# Design review: an antibody Fv against a DAHP synthase ferredoxin-like domain

The binder covers a stretch of β-strands and adjoining loops on a DAHP synthase ferredoxin-like domain-containing protein from Prosthecochloris. This surface mixes exposed backbone with hydrophobic and charged side chains. Every structure and effect on binding described here comes from computation, not experiment.

Target sequence: MGLENFIVQVNNRCSRQEFASIIDNVRKAGGEIVAQLPDQSTLIITIESSLKKQIEAMPLVELVGGIRIQPKPLRRIQVRQRSTQ

Starting Fv: VH: EVQLVESGGGLVQPGRSLRLSCTASGFTVGDRLMSWVRQAPGKGLEWVAEIKDKAYGGHTEYAESVKGRFTISRDDSKSIVYLQMNSLRTEDTALYYCTRIGQIDTDLYTIYLPGMDVWGKGTTVTVSS VL: DIQMTQSPSSVSASVGDRVTITCRASQSVSSYLNWYQQKPGKAPKLLIYAASALQSGVPSRFSGSGSGTDFTLTISSLQPEDFASYFCQQGRSTPYTFGGGTKVEME

Predicted complex (target, then binder):
């Protein structure tokens, strides 16, 4: 068994406090929060695949599905030395 | 509005070549995984080829049945995905769909979803003597 | 290649019925399993991705479940617009293979 990435969707009427509690419980189960989407109802997590069922069983969690992720390249700052300003 | 429109299908003789085009609007093709899927008359769906986004180096993969004969490519400036089909056979007769793989973008990550979220209407290729 | 076996091949059903379609993979696909709807003369439409995630704009009467090798699509109360063919598809590894389809038709 190994680490796997999951999309986690919760009930869209979940309060901010309830959502924070879900995040805490994912971490207590040994998961890492990769991203919290702006809709405040979707998490991207990394956790041992054997623990997927524990996340699925959490109150207000409606979906846990496998996904793949890729880090984006760091944005480099380019300095322009021409006097176009 | 996201849209895929295929063109370039037609009737060709075995052994000949044909190039399909998929014109995309509403998104940047170089940022997405794109595929071709075909459906022979009265048959199921068969994945044909995939071209990965630029972050994956634009690598291509092919179904064994078309490897060495078909080439997927894209032109980002024209927002077009191509399927070059060489050495066509009668078993290549099908309706060819252009598809896009689902994706969520965050500031730090691209999240690839396992599904084809946008399909064109298809273009028909008939290979017959 | 991962073979995807759907059952049944067809279902006769009435508006309001609960319809269940199953899909079995020849080896584990984890949760990389998708469901599509296809009406005659139309392109397939994504319904469910990642085994159970509902695609945007898809009615909540559609649901997916399963992991590993065994998967189910359920339509909780069939509507007139749901008479169509349904295909599963694994997205775990190339070639991304499709099931043979299930035609849901009016009884």
């Amino acid at each position: 068994m190994g680490l796997e990435n999951f999309i986690v969707q919760v009930n869209n009427r979940c309060s901010r406090q309830e959502f924070a509690s879900i995040i805490d419980n994912v971490r207590k189960a040994g998961g890492e929060i990769v991203a919290q989407l702006p809709d405040q109802s979707t998490l991207i997590i990394t956790i041992e695949s054997s623990l997927k069922k524990q996340i699925e069983a959490m109150p207000l969690v409606e979906l846990v599905g496998g996904i793949r992720i890729q880090p984006k390249p760091l944005r480099r700052i380019q300095v322009r030395q021409r006097s176009t300003q | 509005e996201v849209q895929l429109v295929e063109s370039g299908g037609g009737l060709v003789q075995p052994g000949r070549s044909l190039r399909l085009s998929c014109t995309a609007s509403g998104f940047t093709v170089g940022d997405r995984l794109m595929s071709w899927v075909r459906q022979a008359p009265g048959k199921g769906l068969e994945w044909v080829a995939e071209i990965k986004d630029k972050a994956y180096g634009g690598h291509t993969e092919y179904a064994e049945s078309v490897k060495g004969r078909f080439t997927i490519s894209r032109d980002d400036s024209k927002s077009i995905v191509y399927l070059q089909m060489n050495s066509l056979r009668t078993e290549d007769t099908a309706l060819y769909y252009c598809t896009r793989i689902g994706q969520i973008d965050t500031d730090l990550y691209t999240i690839y979803l396992p599904g084809m979220d946008v399909w064109g209407k298809g273009t028909t290729v008939t290979v017959s003597s | 290649d991962i073979q995807m076996t759907q059952s049944p091949s067809s279902v006769s059903a009435s508006v309001g019925d609960r319809v269940t379609i199953t899909c079995r993979a020849s080896q584990s696909v984890s949760s990389y399993l998708n469901w599509y709807q296809q009406k005659p003369g139309k392109a397939p439409k994504l319904l469910i991705y990642a085994a159970s995630a509902l695609q945007s704009g898809v009615p909540s009467r559609f649901s997916g479940s399963g992991s590993g090798t065994d998967f189910t699509l359920t339509i909780s109360s069939l509507q007139p617009e749901d008479f169509a063919s349904y295909f599963c598809q694994q997205g775990r590894s190339t070639p991304y293979t499709f099931g043979g389809g299930t035609k849901v038709e009016m009884e």

Numbering is sequential along each chain, not by antibody convention. Each round modifies the reference, the best design so far.

## Round 1

Heavy-chain tyrosine 112 to glutamate is paired with light-chain tyrosine 32 to tryptophan. Both tyrosines lie against target Arg68, and the latter also touches Gly66 and Ile67. Predicted affinity falls sharply. No reliable pose emerges, so neither substitution can be singled out.

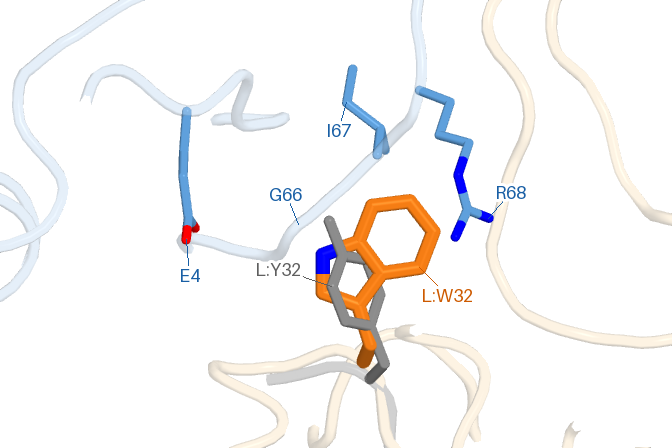
Light-chain tyrosine 32 (old side chain, gray) to tryptophan (new, orange), with target Gly66, Ile67 and Arg68 in blue. Each close-up shows one of several predicted models, with close polar atoms joined by dashes; the text goes by what most predictions agree on, which may be fewer bonds.

## Round 2

The heavy-chain substitutions are tyrosine 56 to threonine and isoleucine 111 to leucine. The tyrosine touches target Gln70, and the isoleucine nestles among Ile44, Ile67 and Ile69. The pair underperforms in silico. Its placement is uncertain, leaving the cause open.

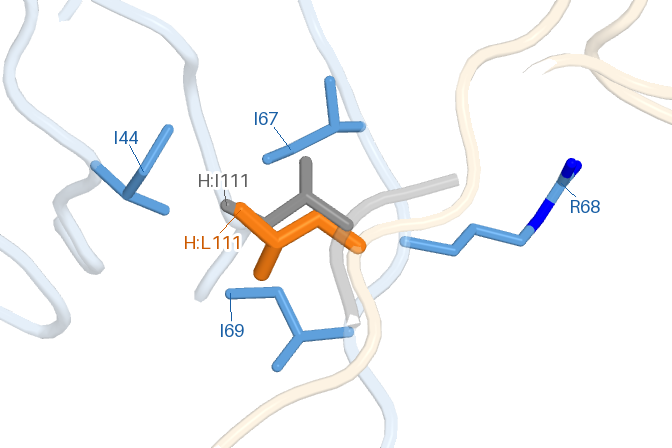
Heavy-chain isoleucine 111 to leucine, with target Ile44, Ile67 and Ile69.

## Round 3

Heavy-chain aspartate 105 to glutamate lengthens the salt-bridge partner of target Lys72, while heavy-chain isoleucine 111 to phenylalanine enlarges the residue facing the target's isoleucines. This is predicted to weaken binding. No dependable structure shows why.

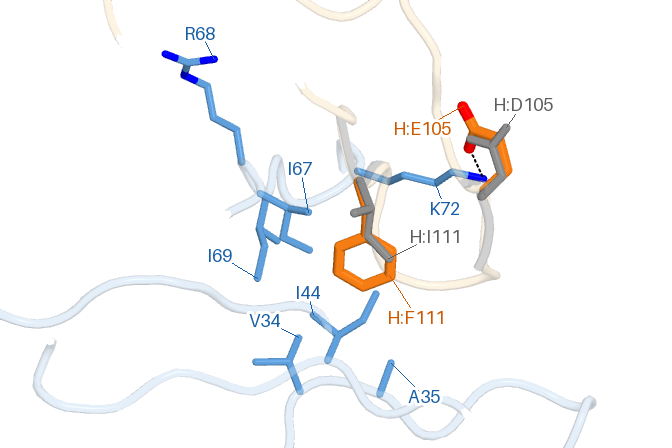
Heavy-chain isoleucine 111 to phenylalanine and aspartate 105 to glutamate, with target Ile44, Ile69 and Lys72.

## Round 4

Heavy-chain isoleucine 101 to glycine accompanies heavy-chain proline 114 to methionine. Only the proline has a steady contact, with target Ile67. The variant scores about the same and is not kept. Methionine meets target Arg68 instead, perhaps an even trade.

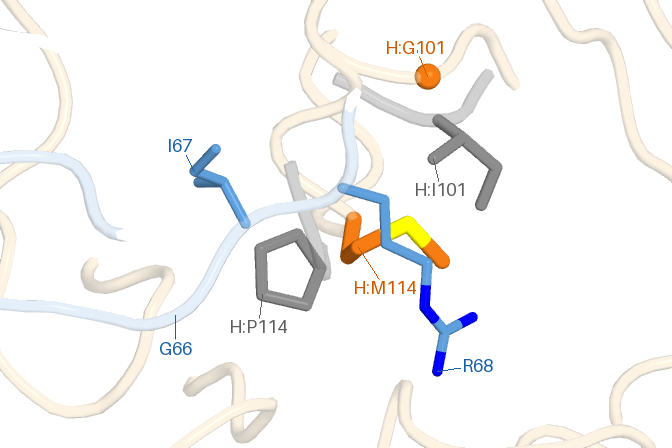
Heavy-chain proline 114 to methionine and isoleucine 101 to glycine, with target Ile67 and Arg68.

## Round 5

Heavy-chain leucine 108 to glycine alters a residue whose backbone pairs with that of target Lys72. The result is inferior by the score. The hydrogen bond survives, so the cost may come from a more flexible loop.

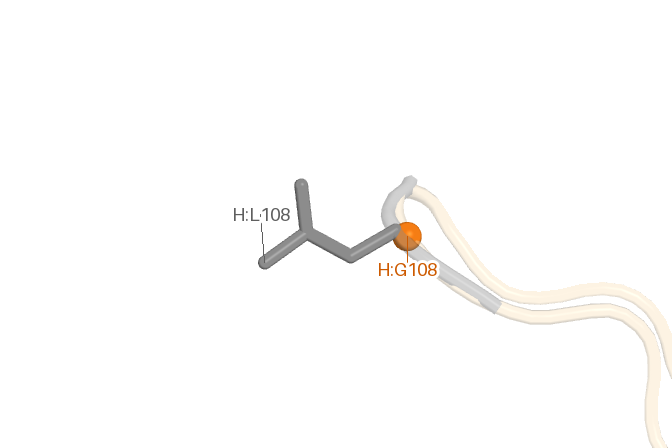
Heavy-chain leucine 108 to glycine, with no target residue near enough to draw.

## Round 6

Heavy-chain threonine 110 to tyrosine joins heavy-chain tyrosine 112 to aspartate. The original residues pair with the target backbone at Gln70 and Arg68, respectively. The combination is predicted to destabilize the complex severely. It has no trustworthy pose, though losing the ring beside Arg68 may contribute.

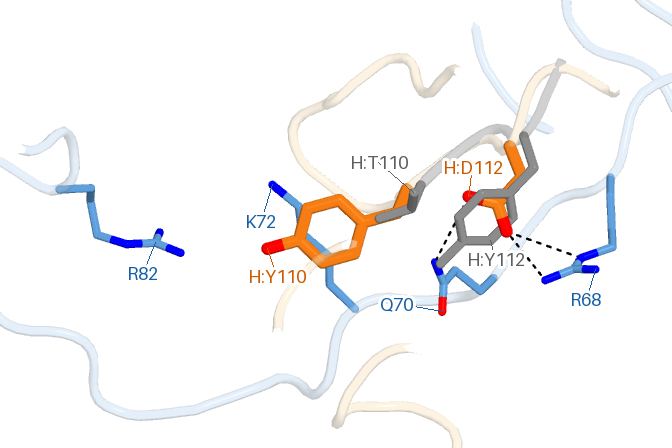
Heavy-chain threonine 110 to tyrosine and tyrosine 112 to aspartate, with target Arg68 and Gln70.

## Round 7

Heavy-chain tyrosine 109 to glutamate replaces a ring resting on target Val34, Ile69 and Pro71. Predicted affinity falls. Glutamate reaches the first two but loses Pro71, and its charge probably suits this nonpolar patch poorly.

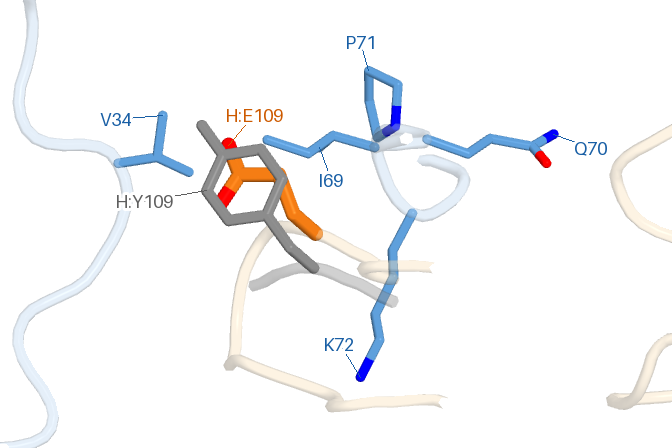
Heavy-chain tyrosine 109 to glutamate, with target Val34, Ile69 and Pro71.

## Round 8

Heavy-chain tyrosine 112 to tryptophan comes alone. The tyrosine lies along target Arg68 and hydrogen-bonds to Gln70. The variant underperforms badly in silico. No clear pose results, but an aromatic ring is evidently not enough: tyrosine's size or hydroxyl may matter.

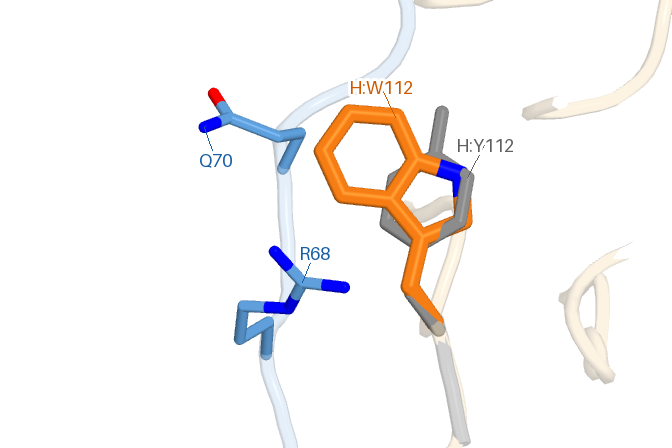
Heavy-chain tyrosine 112 to tryptophan, with target Arg68 and Gln70.

## Round 9

Light-chain serine 31 to tyrosine replaces a hydrogen-bond partner of the target Gly66 backbone. It is predicted to weaken binding. The ring covers target Leu63, Val64 and Gly65, but light-chain Ala50 loses target Gly65 and heavy-chain Ile111 loses target Ile67. The added bulk seems to disturb neighboring contacts.

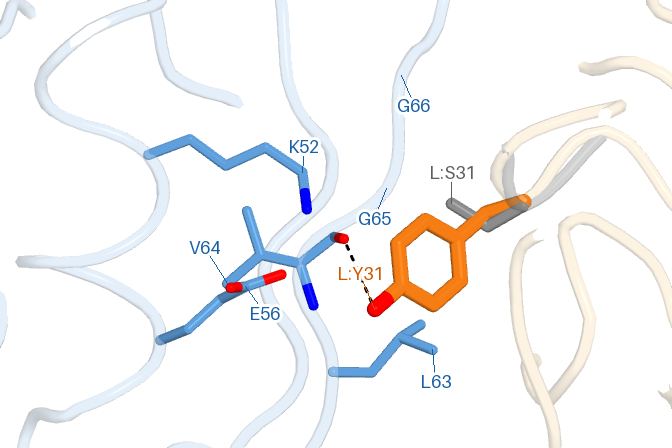
Light-chain serine 31 to tyrosine, overlaid on the new pose with target Leu63 through Gly66.

## Round 10

Heavy-chain isoleucine 104 to proline is combined with heavy-chain tyrosine 109 to glutamate. The isoleucine touches target Leu37, and the tyrosine covers Val34, Ile69 and Pro71. The design is far inferior by the score and cannot be placed reliably. Glutamate alone costs less, suggesting that proline adds a penalty.

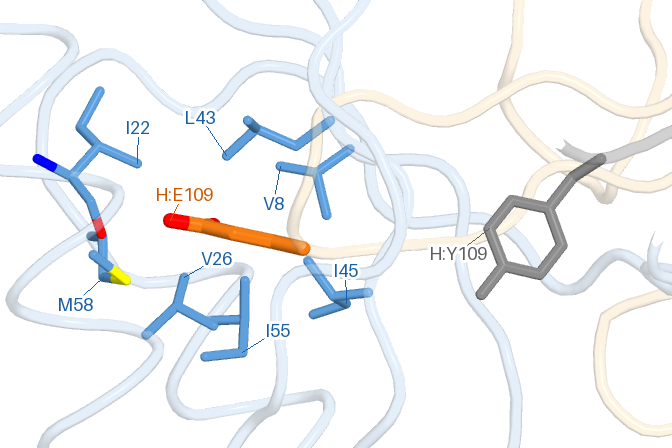
Heavy-chain tyrosine 109 to glutamate, overlaid on the reference pose with target Val8, Ile22, Leu43 and Ile45.

## Round 11

Light-chain tyrosine 32 to leucine replaces a residue that spans target Gly66 through Arg68 and hydrogen-bonds to the Ile67 backbone. It outperforms in silico and becomes the reference. Leucine only grazes target Ile7, Gly66 and Ile67. The pose shifts, bringing heavy-chain Tyr56 onto target Arg68 and heavy-chain Ile111 onto target Val34, so the smaller residue may let the Fv settle more favorably.

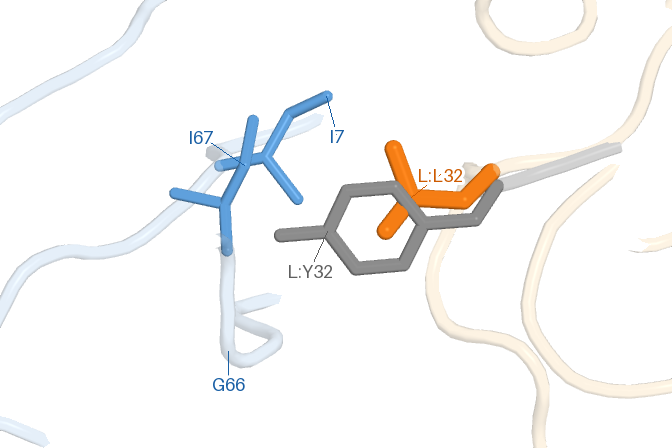
Light-chain tyrosine 32 to leucine, overlaid on the new pose with target Ile7, Gly66 and Ile67.

## Round 12

Heavy-chain leucine 108 to isoleucine accompanies heavy-chain tyrosine 109 to phenylalanine. The leucine pairs with the target Lys72 backbone, while the tyrosine now hydrogen-bonds to target Glu32 besides covering its nonpolar patch. Predicted affinity falls steeply. Only the Glu32 bond disappears, which implicates the hydroxyl, although β-branching in the neighboring residue could also strain the loop.

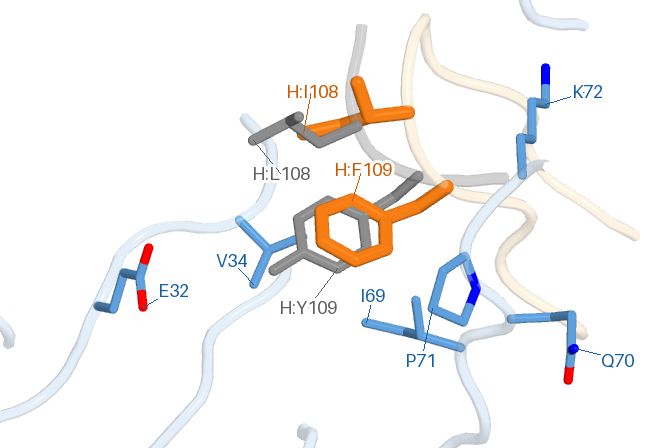
Heavy-chain tyrosine 109 to phenylalanine and leucine 108 to isoleucine, with target Glu32, Val34 and Lys72.

## Round 13

Heavy-chain tyrosine 56 to asparagine and tyrosine 112 to leucine replace two rings on target Arg68; the second also touches Ile69 and Gln70. The pair is predicted to destabilize the complex greatly. Asparagine bonds to target Gln70 instead, and leucine loses Ile69. Reduced aromatic cover around the arginine is a plausible cause.

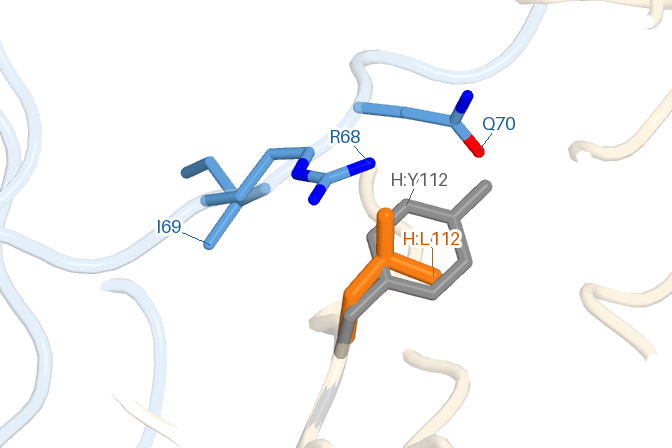
Heavy-chain tyrosine 112 to leucine, with target Arg68, Ile69 and Gln70.

## Round 14

Heavy-chain tyrosine 109 to proline comes with light-chain serine 52 to aspartate. The tyrosine contacts target Glu32, Val34, Ile69 and Pro71, and the serine hydrogen-bonds to Gln9 and Asp39. The variant underperforms heavily in silico. Its pose is unresolved, but proline could distort the loop, and aspartate could repel target Asp39.

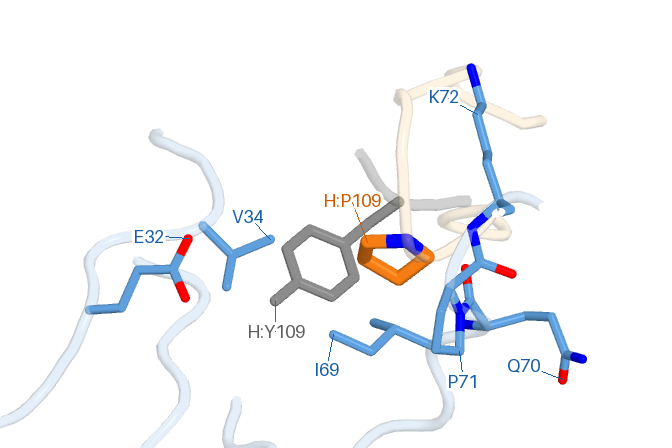
Heavy-chain tyrosine 109 to proline, overlaid on the reference pose with target Glu32, Val34 and Pro71.

## Round 15

Heavy-chain alanine 55 to isoleucine joins light-chain serine 31 to aspartate. The alanine brushes target Gln70, and the serine now hydrogen-bonds to Gln9. Together they are predicted to strengthen binding, and both are kept. In a shifted pose, isoleucine rests on target Lys72 and Pro73, while aspartate forms a salt bridge with target Lys52. Added nonpolar contact, charge pairing or both may be responsible.

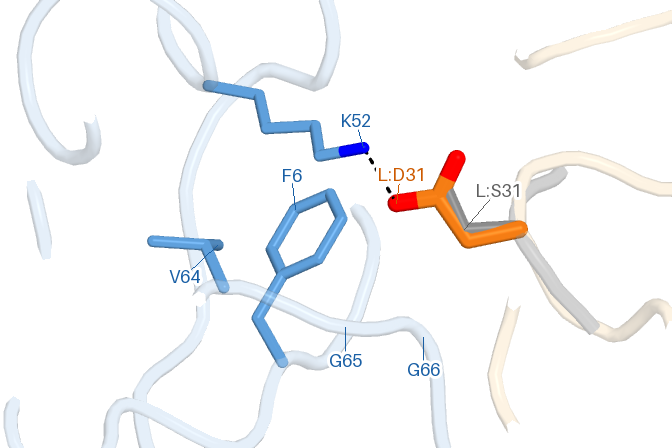
Light-chain serine 31 to aspartate, overlaid on the new pose with target Lys52, Gly65 and Gly66.

## Round 16

The light-chain substitutions are tyrosine 49 to arginine, in the framework, and alanine 53 to glycine. The tyrosine skims target Gln9, and the alanine sits against Leu63. Predicted affinity rises, and both carry forward. Arginine makes no steady contact and glycine scarcely reaches Leu63, so the benefit may be indirect: light-chain Asp31 gains a bond to the target Gly66 backbone, and light-chain Tyr96 meets target Arg68.

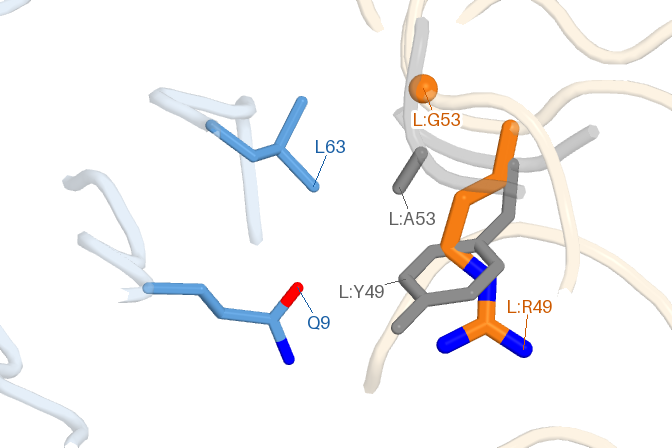
Light-chain alanine 53 to glycine and tyrosine 49 to arginine, with target Gln9 and Leu63.

## Round 17

Light-chain arginine 92 to tyrosine changes a residue in marginal contact with target Arg68. Predicted affinity is essentially unchanged, and the reference stands. Tyrosine is equally peripheral, which probably explains the tie.

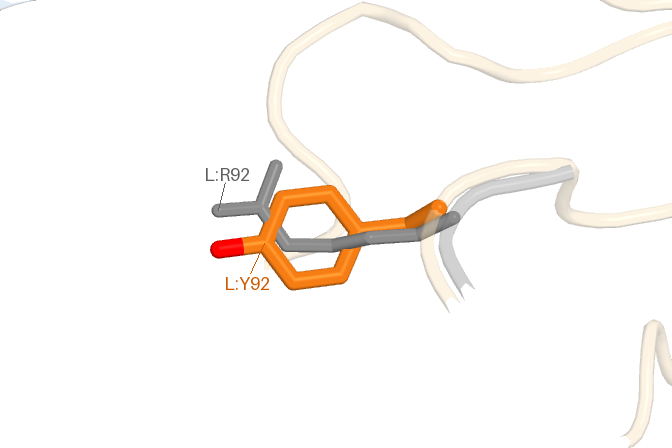
Light-chain arginine 92 to tyrosine, with no target residue within drawing range.

## Round 18

Heavy-chain tyrosine 56 to alanine is paired with light-chain leucine 32 to methionine. The tyrosine runs along target Gln70 through Pro73, and the leucine touches Gly66 and Ile67. The variant is about level in silico and is not adopted. Methionine keeps leucine's contacts, while alanine retains only Gln70. The contacts do not explain why that loss is tolerated.

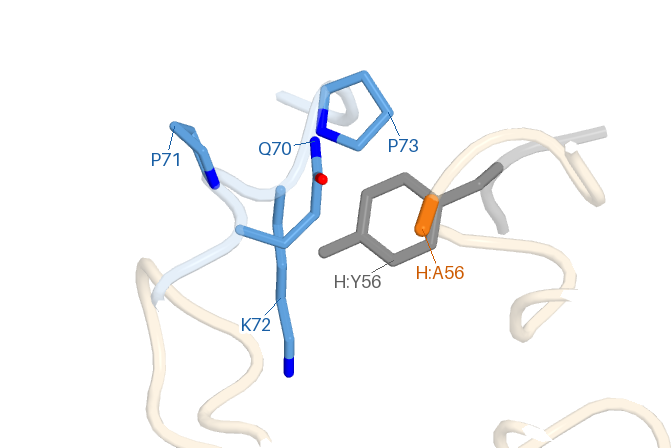
Heavy-chain tyrosine 56 to alanine, with target Gln70 through Pro73.

## The final design

The best design comes from round 16 and is far superior to the start by the score. It carries heavy-chain Ile55 and light-chain Asp31, Leu32, Arg49 and Gly53, and its interface is confidently predicted.

Final Fv: VH: EVQLVESGGGLVQPGRSLRLSCTASGFTVGDRLMSWVRQAPGKGLEWVAEIKDKIYGGHTEYAESVKGRFTISRDDSKSIVYLQMNSLRTEDTALYYCTRIGQIDTDLYTIYLPGMDVWGKGTTVTVSS VL: DIQMTQSPSSVSASVGDRVTITCRASQSVSDLLNWYQQKPGKAPKLLIRAASGLQSGVPSRFSGSGSGTDFTLTISSLQPEDFASYFCQQGRSTPYTFGGGTKVEME

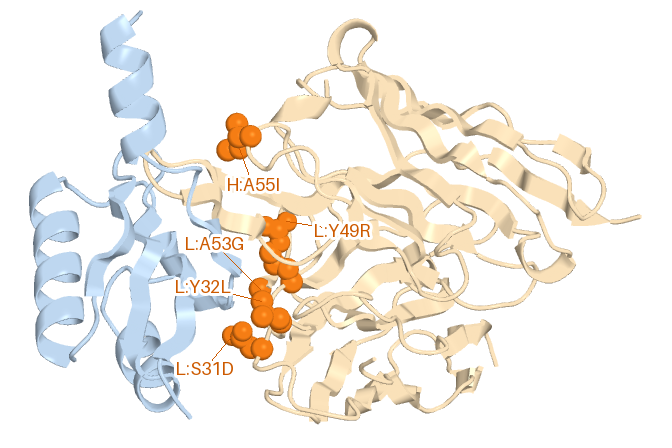
The final complex, with the target pale blue, the binder pale orange and substituted side chains as orange spheres.

## What this target wants

The predictions favor a CDR-H3 that pairs its backbone with target Lys72, Gln70 and Arg68 through heavy-chain Leu108, Thr110 and Tyr112. Heavy-chain Tyr109 and Ile111 cover the adjacent hydrophobic surface, and heavy-chain Asp105 supplies an acid for target Lys72. Tyrosine is favored at heavy-chain 109 and 112, where every design with a replacement scores lower.

Around this core, the models favor a medium aliphatic residue at light-chain 32. They also favor two pairs whose members are not tested separately: a hydrophobic residue at heavy-chain 55 with an acid at light-chain 31, and light-chain Arg49 with Gly53. They argue against glycine at heavy-chain 108, an acid at heavy-chain 109, a larger ring at heavy-chain 112 and a bulky aromatic at light-chain 31.